# A minibinder against a TFIIS N-terminal domain: reading the interface

## The target and its site

The target is a TFIIS N-terminal domain-containing protein from Pentapetalae, a large group of flowering plants; the sequence used may be only one domain of it. Domains of this family are small helical bundles found in proteins linked to transcription.

Target sequence: MGYEDNPCVSGDEPRSPGDAPQAEKGEEDSEMKDLFKIGKKRKRNERSPAEITLLVENVMAVLEVTAEEDTDLNRQEKPAINKLKKLPLLTEVLSKKQLQLEFLDHGVLKLLKNWLEPLPDGSLPNINIRTEILRILNEFPIDLEQYDRREQLKKSGLGKVIMFLSKSHEENRLNRKLAKELVDKWG

The binder is a 69-residue helical minibinder.

Starting design: MPKGEGLSEPEFLYFFSRELNGVDVDSVEAIVAFLAQYDDEQREIVRQWIAEELAQYEAIFREALRRLQ

Here is the predicted structure of the unmutated complex.
Amino acid sequence: MGYEDNPCVSGDEPRSPGDAPQAEKGEEDSEMKDLFKIGKKRKRNERSPAEITLLVENVMAVLEVTAEEDTDLNRQEKPAINKLKKLPLLTEVLSKKQLQLEFLDHGVLKLLKNWLEPLPDGSLPNINIRTEILRILNEFPIDLEQYDRREQLKKSGLGKVIMFLSKSHEENRLNRKLAKELVDKWG
Amino acid sequence: MPKGEGLSEPEFLYFFSRELNGVDVDSVEAIVAFLAQYDDEQREIVRQWIAEELAQYEAIFREALRRLQ
């Protein structure tokens, strides 16, 4: 059990030495559920900036590992469905307007590129993954008037993946349209 | 005509998972149409694979909750 980065909830203060930072995948999912429960019970203005940062850091870590796991499985010619299993988490957290700027500050554009790009065998991620991410991106508050945001988008590699999907014969009509709207918007 | 005929079970599951990427997995109707392309033995392989994937997730959560008791 990890110790140091304890959530300050219900008296689970860092007095116990059982808080080891070796959370397993299942433990990460449990922490995520608890964080969502806390957020749902509290009014929006009860969350501190530190609580938002911790939530976003934990979620980013889970989603980053998820994409890495699927990439590794696909390289081994094994089924890769972890992104599909975690897609509800991704759509839920990125739909929260109060979290979106924090996610941008924590590199979510690179994460979304990793989730959306073709797998090592050249196959596309599941159609539900592509559709939801394209929809999220079309509504995401990326202020391209800011130099830092433009550089972040460029360095993420997301534009190349979106351009590829906009022209891919393996992509369906809806997703090609969503991708083309992004190309026009970002271009 | 059964897709993926002649493949070993691991090869079939990899092939199946790639084909699944074009399927709307939130639609039972789409999944039915997709599975109709496979025979009964292939569907049983898929059923067991899916059951194992879901059971793995459940087992991890169940054990974590047990440790919190």

The site combines two loop stretches with the helices beside them. One stretch runs from Glu77 to Ile81 and leads to Leu84 and Lys85. The other includes Asp121 and Ser123 to Asn126, followed by Ile127 and Asn128. The surface therefore offers greasy patches, an acidic spot at Asp121, a basic one at Lys85, and exposed backbone around Asn126.

In the starting design, binder helix 1 and the loop after it cover the second stretch, while Trp49, Glu53 and Tyr57 reach Pro79, Ile81 and Lys85. The structures and the binding outcomes described here all come from computation; none has been measured. Each variant is built on the reference, meaning the design with the best prediction so far.

## The turn after helix 1

The first mutation is Val23Asn, in the binder loop just after helix 1. Val23 uses its backbone to hydrogen-bond to target Asn126. The calculation strongly disfavors the variant, and the reference stays. Asn23 has no reliable modelled placement, so its contacts cannot be read. Since the valine's listed contact comes from its backbone, the likelier problem is that a polar side chain unsettles the loop.

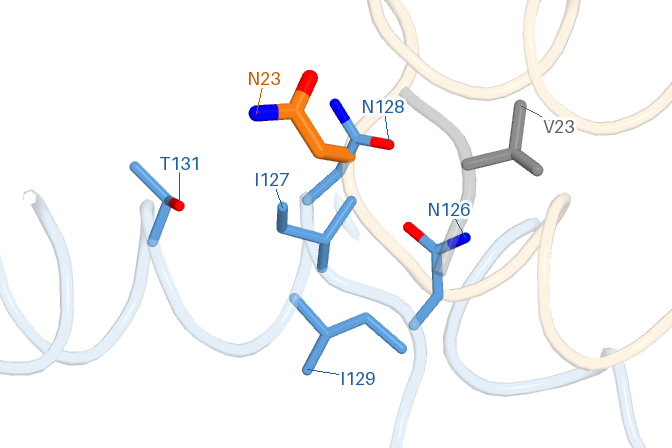
Close-up of Val23Asn laid onto the earlier design's pose, with the old side chain gray, the new one orange and target residues, including Asn126, Ile127 and Asn128, blue. The close-ups each come from a single predicted structure, whose polar contacts are dashed; the description keeps to bonds found in a majority of the models.

Next come two mutations together, Asp26Asn + Arg67Tyr. Asp26, in the same loop, hydrogen-bonds to target Asn128; Arg67, near the end of helix 4, has no steady target contact. The pair is expected to be a stronger binder and becomes the reference. Asn26 now only grazes Asn128, and Tyr67 touches nothing steadily, so the contacts do not explain the gain, and this variant cannot say which mutation matters.

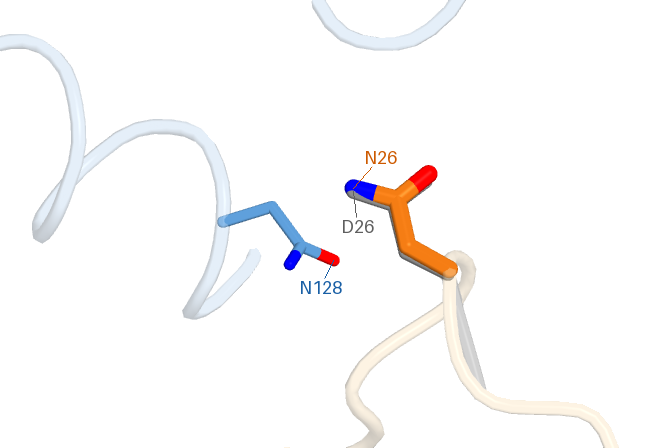
Close-up of Asp26Asn, with target Asn128 drawn.

Asn21Gln tests the end of helix 1. The Asn21 side chain hydrogen-bonds to the backbone of target Leu124 and rests against Pro125 and Asn126, while its backbone pairs with that of Ile127. The variant is disfavored by the calculation, so the reference is unchanged. Gln21 keeps every one of these contacts. The listed interactions therefore do not account for the loss, though the longer side chain may fit less comfortably.

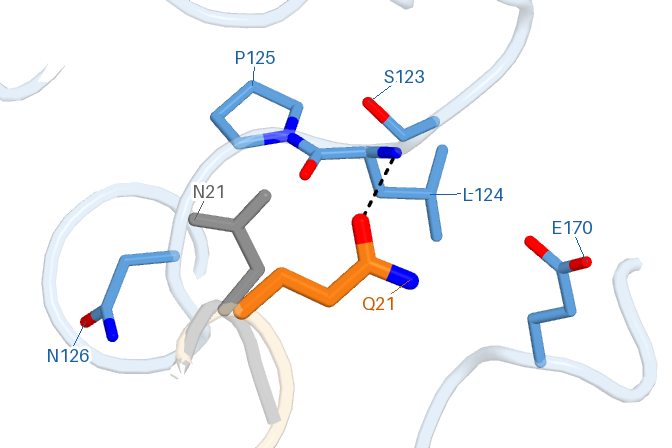
Close-up of Asn21Gln, with target residues including Leu124, Pro125 and Asn126 drawn.

Asp24His returns to the loop, where Asp24 hydrogen-bonds to target Asn128. This variant is expected to be a much weaker binder and is set aside. The model gives no trustworthy position for His24. Histidine is bulkier and lacks aspartate's negative charge, and either difference could cost the contact with Asn128.

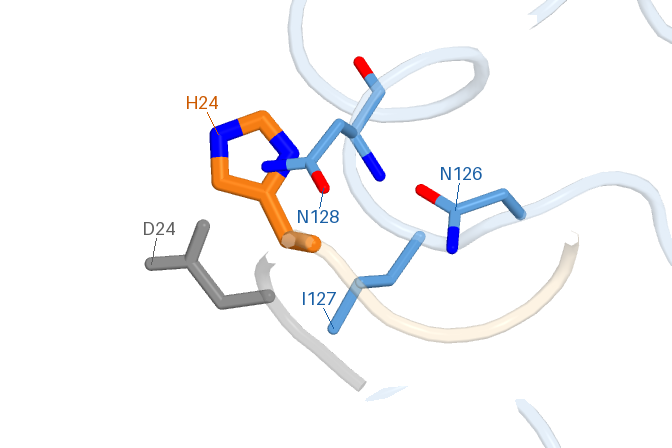
Close-up of Asp24His laid onto the earlier design's pose, with target Asn126, Ile127 and Asn128 drawn.

## Along helix 1

Ser17Leu places a larger, greasy side chain where Ser17 sits against target Pro79. The calculation disfavors it by a wide margin, and the reference holds. Yet Leu17 reaches more of the target, touching Pro79, Ala80 and Ile81, and Leu54, Gln56 and Tyr57 of the binder also gain contacts. More contact is evidently not enough here; the added bulk may strain the fit in a way the contact list does not show.

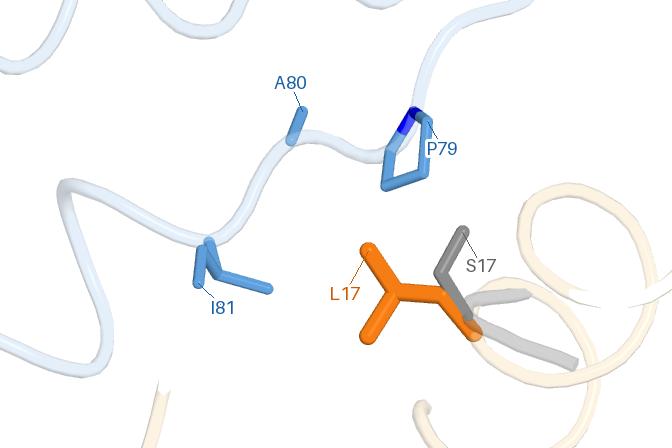
Close-up of Ser17Leu, with target Pro79, Ala80 and Ile81 drawn.

Tyr14Arg changes a residue near the middle of helix 1. Tyr14 lies against target Glu77 and Lys78 and hydrogen-bonds to Asp121. The prediction is for much weaker binding, and the mutation is not kept. Arg14 does form a salt bridge with Asp121 and still touches Glu77, but contact with Lys78 disappears and neighboring Arg18 no longer rests against Asp121. A likely reason is that a second arginine competes for the same acid while the aromatic surface is lost.

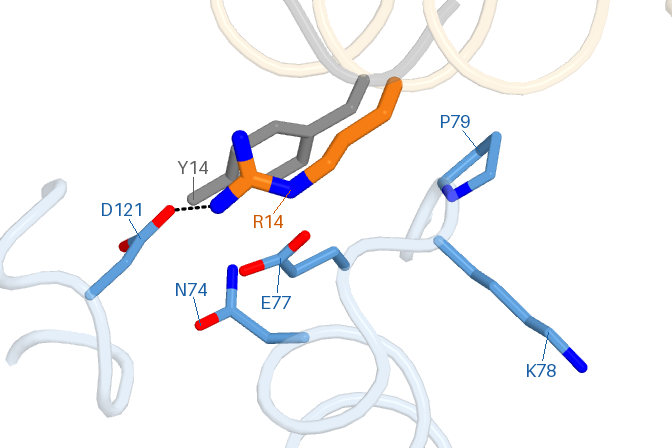
Close-up of Tyr14Arg, with target residues including Glu77, Lys78 and Asp121 drawn.

Arg18Glu reverses the charge on the residue that forms a salt bridge with target Asp121. The variant is strongly disfavored, leaving the reference in place. Glu18 cannot be placed with confidence. The simplest inference is electrostatic: glutamate would set one negative charge near another.

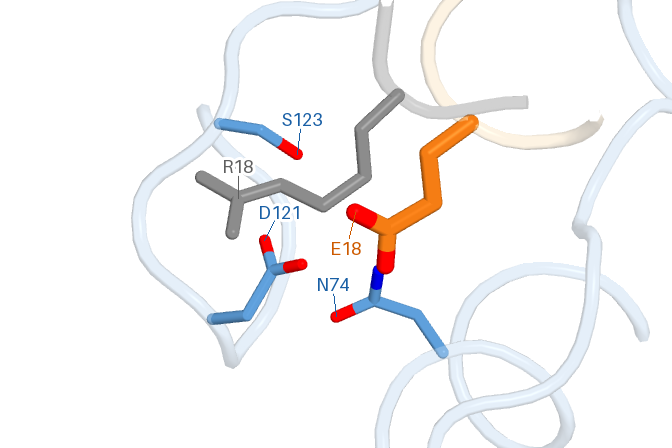
Close-up of Arg18Glu laid onto the earlier design's pose, with target Asn74, Asp121 and Ser123 drawn.

Leu20Gln alters a residue whose backbone hydrogen-bonds to target Asn126. It is expected to bind far more weakly, and the reference remains. The whole pose shifts: Gln20 has no steady target contact, and Glu53 comes away from Ile81. Because leucine's listed contact is through the backbone, its greasy side chain may matter mainly for holding the binder in shape, a role that polar glutamine would fill poorly.

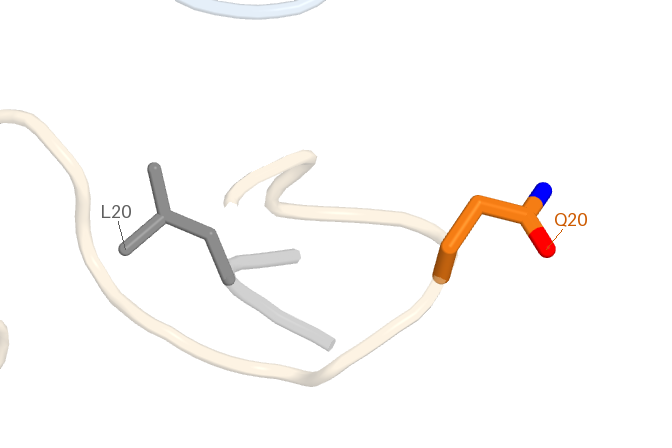
Close-up of Leu20Gln with the old binder laid onto the new pose; no target residue is close enough to be drawn.

## Helices 3 and 4, and Asn21 again

Gln42Glu lies on helix 3, where Gln42 has no steady contact with the target. The calculation disfavors the change, and it is dropped. Glu42 makes no steady contact either. The mutation adds a negative charge, but nothing in the interface shows why that should hurt.

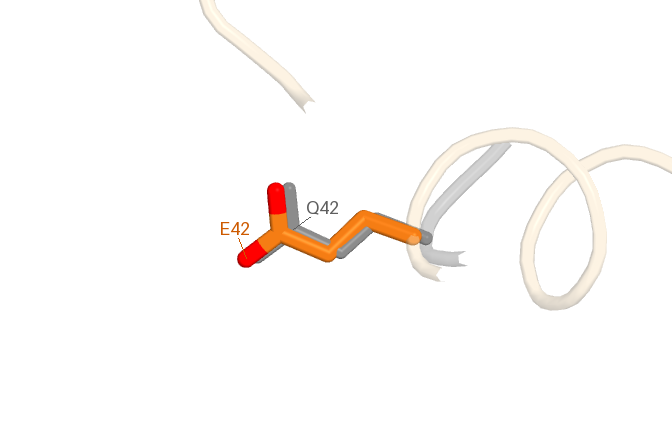
Close-up of Gln42Glu with the old binder laid onto the new pose; no target residue is close enough to be drawn.

Asn21Tyr revisits the end of helix 1, where asparagine still holds the Leu124 backbone and touches Pro125 and Asn126. A much weaker binder is expected, so asparagine stays. Tyr21 has no dependable placement. Its large ring probably does not fit where the compact asparagine does.

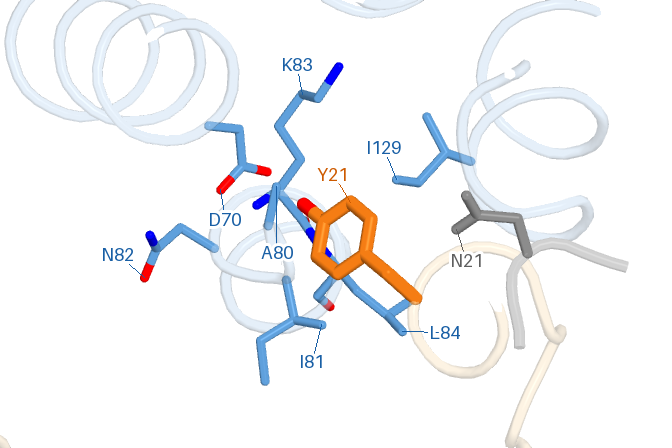
Close-up of Asn21Tyr laid onto the earlier design's pose, with target residues including Ile81, Leu84 and Ile129 drawn.

Glu58Gln removes a negative charge from helix 4, at a residue with no steady target contact. The calculation favors this variant, which becomes the new reference. Gln58 itself still touches nothing steadily, but its neighbors rearrange. Glu53 gives up its contact with Ile81 and its salt bridge with Lys85, while Leu54 now covers both residues and the Gln56 side chain hydrogen-bonds to the Leu84 backbone. Whether this exchange causes the gain is uncertain.

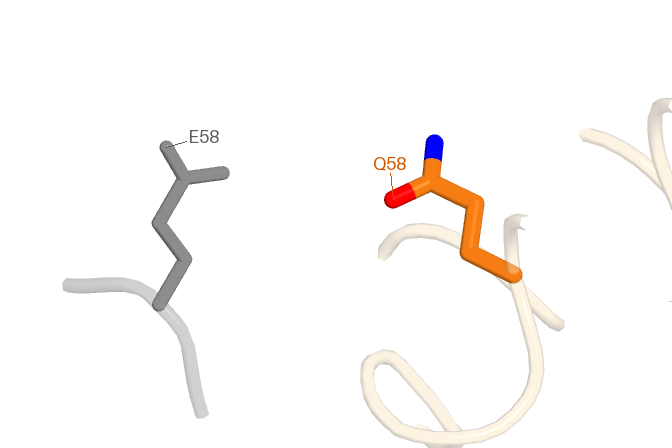
Close-up of Glu58Gln with the old binder laid onto the new pose; no target residue is close enough to be drawn.

Asn21Lys is tested on this reference, in which the Asn21 side chain hydrogen-bonds to the backbones of both Leu124 and Asn126. It is strongly disfavored, and the reference does not change. The pose shifts. Lys21 bonds to Ser123 instead, keeps contact with Asn126 and retains the backbone pairing with Ile127, but loses Pro125. Glu53 regains Ile81 and Lys85, while Leu54 leaves Lys85. Lysine's long, charged side chain appears to be a poor replacement for asparagine's short, neutral one.

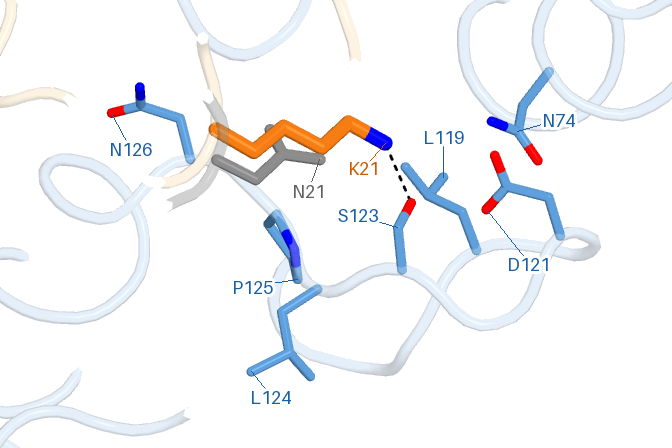
Close-up of Asn21Lys, with target residues including Ser123, Leu124, Pro125 and Asn126 drawn.

## The chain ends

Pro2Arg sits in the loose start of the binder, where Pro2 has no steady target contact. The prediction is essentially unchanged, and the reference is kept. Arg2 finds no steady partner, which is consistent with a position outside the interface.

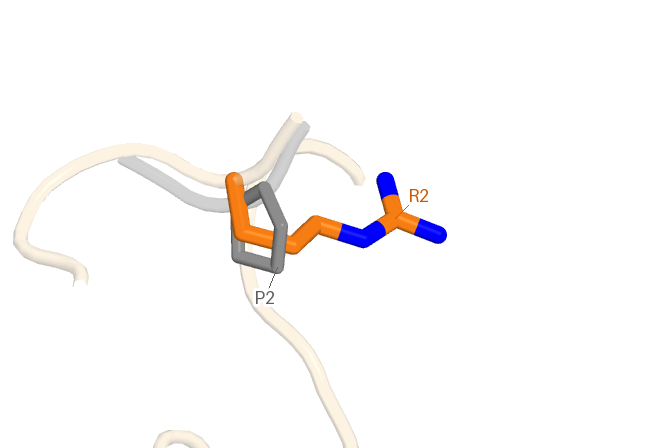
Close-up of Pro2Arg; no target residue is close enough to be drawn.

Tyr67Arg restores the starting design's residue near the end of helix 4, where Tyr67 makes no steady contact. This variant is expected to be a stronger binder and becomes the reference. Arg67 also touches nothing steadily, and Tyr57 even loses a hydrogen bond to the Leu84 backbone, so the contacts leave the gain unexplained. The result does hint that Arg67Tyr was not the helpful half of the earlier pair.

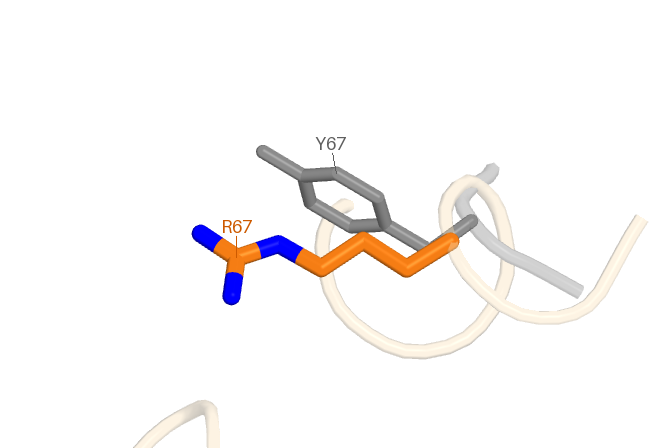
Close-up of Tyr67Arg; no target residue is close enough to be drawn.

## Tyr57, Leu54 and the turn

Gly22Ala + Tyr57Leu combines a small change at the end of helix 1, where Gly22 just grazes target Ile127, with the loss of an aromatic ring that rests against Leu84. The calculation strongly disfavors the pair, and neither mutation is carried forward. Ala22 behaves like glycine, but Leu57 has no steady contact. Leu54 and Gln56 lose their listed contacts, while Glu53 returns to Ile81 and Lys85. The smaller Leu57 may reach Leu84 less well, though the pair does not isolate its effect.

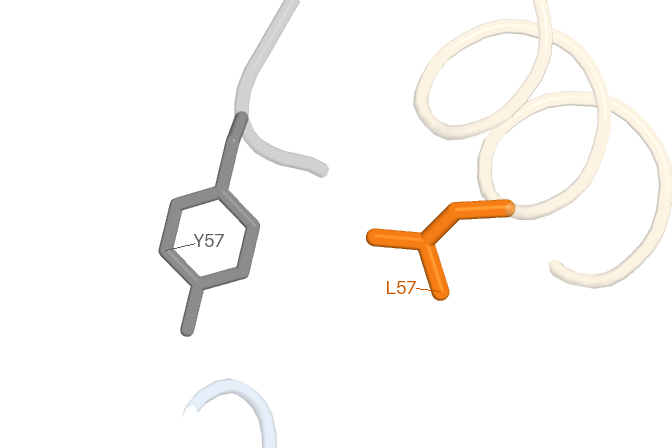
Close-up of Tyr57Leu with the old binder laid onto the new pose; no target residue is close enough to be drawn.

Ser17Leu + Tyr57Leu changes the serine beside Pro79 and the tyrosine beside Leu84 together. Much weaker binding is predicted, and the reference stands. Neither leucine has a reliable placement. Ser17Leu alone fared badly on an earlier reference, so it may account for much of this result; the share due to Tyr57Leu remains unknown.

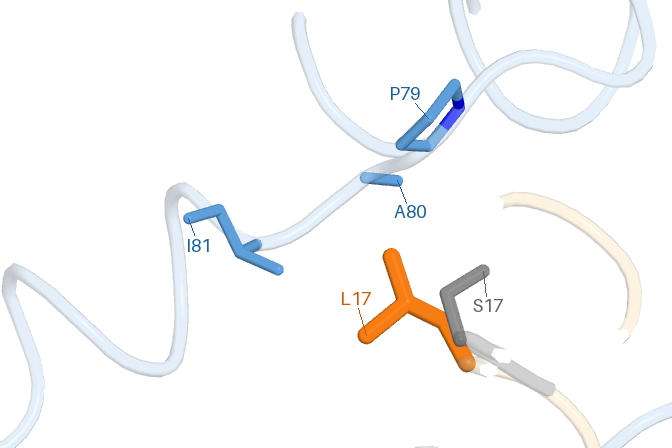
Close-up of Ser17Leu, with target Pro79, Ala80 and Ile81 drawn.

Leu54Ile alters the loop before helix 4, where Leu54 covers Ile81 and Lys85. The variant is disfavored by a large margin and goes no further. Ile54 loses steady contact. Gln56 loses its contacts with Leu84 and Lys85, and Asn21 loses its bond to the Asn126 backbone, although Glu53 regains its salt bridge with Lys85. Isoleucine is equally greasy but branches closer to the backbone, so shape is the likelier issue.

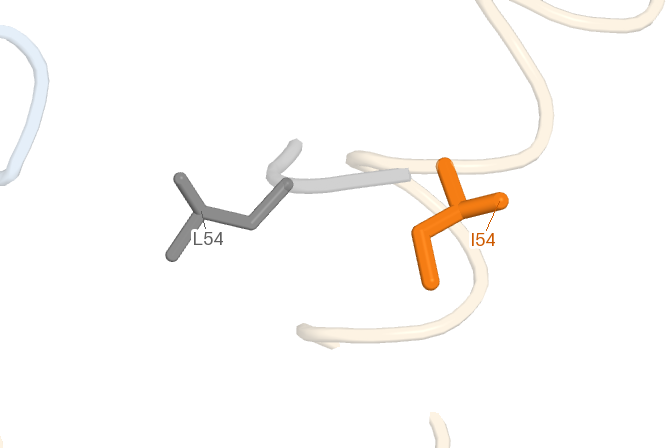
Close-up of Leu54Ile with the old binder laid onto the new pose; no target residue is close enough to be drawn.

Leu20Phe + Val25Ile changes two greasy residues around the turn. Leu20 bonds to Asn126 through its backbone; Val25 touches Leu84 and bonds to Asn128 through its backbone. The pair is expected to be a weaker binder, and the reference is retained. Both backbone bonds survive, but Ile25 moves from Leu84 to Asn128, and Gln56 loses its contacts. The larger side chains may disturb a close fit, with no way to divide the blame.

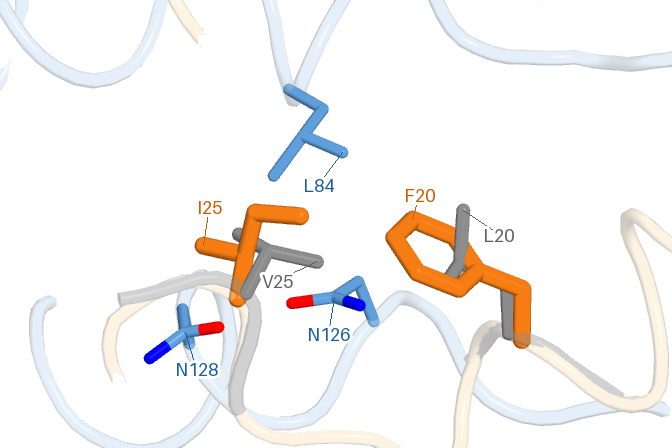
Close-up of Leu20Phe and Val25Ile, with target Leu84, Asn126 and Asn128 drawn.

## The final design

The best design overall is the reference set by Tyr67Arg. It differs from the start by Asp26Asn and Glu58Gln, since position 67 is arginine again, and its predicted binding is far stronger than the starting design's.

Final design: MPKGEGLSEPEFLYFFSRELNGVDVNSVEAIVAFLAQYDDEQREIVRQWIAEELAQYQAIFREALRRLQ

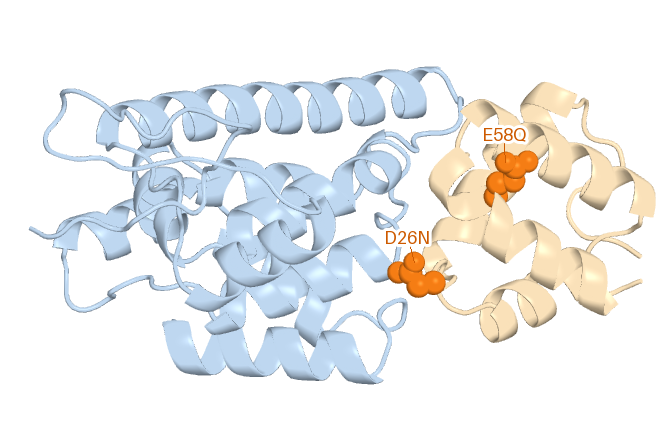
The whole final complex, with the target pale blue, the binder pale orange and the side chains that differ from the start shown as orange spheres.

## What this target wants from a binder

The predictions favor a helix 1 that presents Tyr14 to Glu77, Lys78 and Asp121, a small Ser17 against Pro79, and a positive Arg18 opposite Asp121. At position 21 they favor a compact, neutral asparagine: glutamine, tyrosine and lysine all do worse, even when many contacts survive.

In the turn, the favored design keeps Val23 and Asp24, with backbone bonds from Leu20, Val23 and Val25 to Asn126 and Asn128. Polar replacements at 20 and 23 are strongly disfavored; larger greasy ones at 20 and 25 were tried only together. Asn26 belongs to the best design, but its own benefit is not isolated.

On the other side, Leu54 is favored over isoleucine for covering Ile81 and Lys85. Trp49, beside Pro79 and Ile81, was never varied. Tyr57 against Leu84 looks worth keeping, although its replacement was tested only alongside other mutations.

The predictions advise against negative charge facing Asp121 and extra bulk at position 17. They also warn against judging by contacts alone: Ser17Leu gains contacts and fares much worse, while Glu58Gln and Tyr67Arg help without touching the target steadily.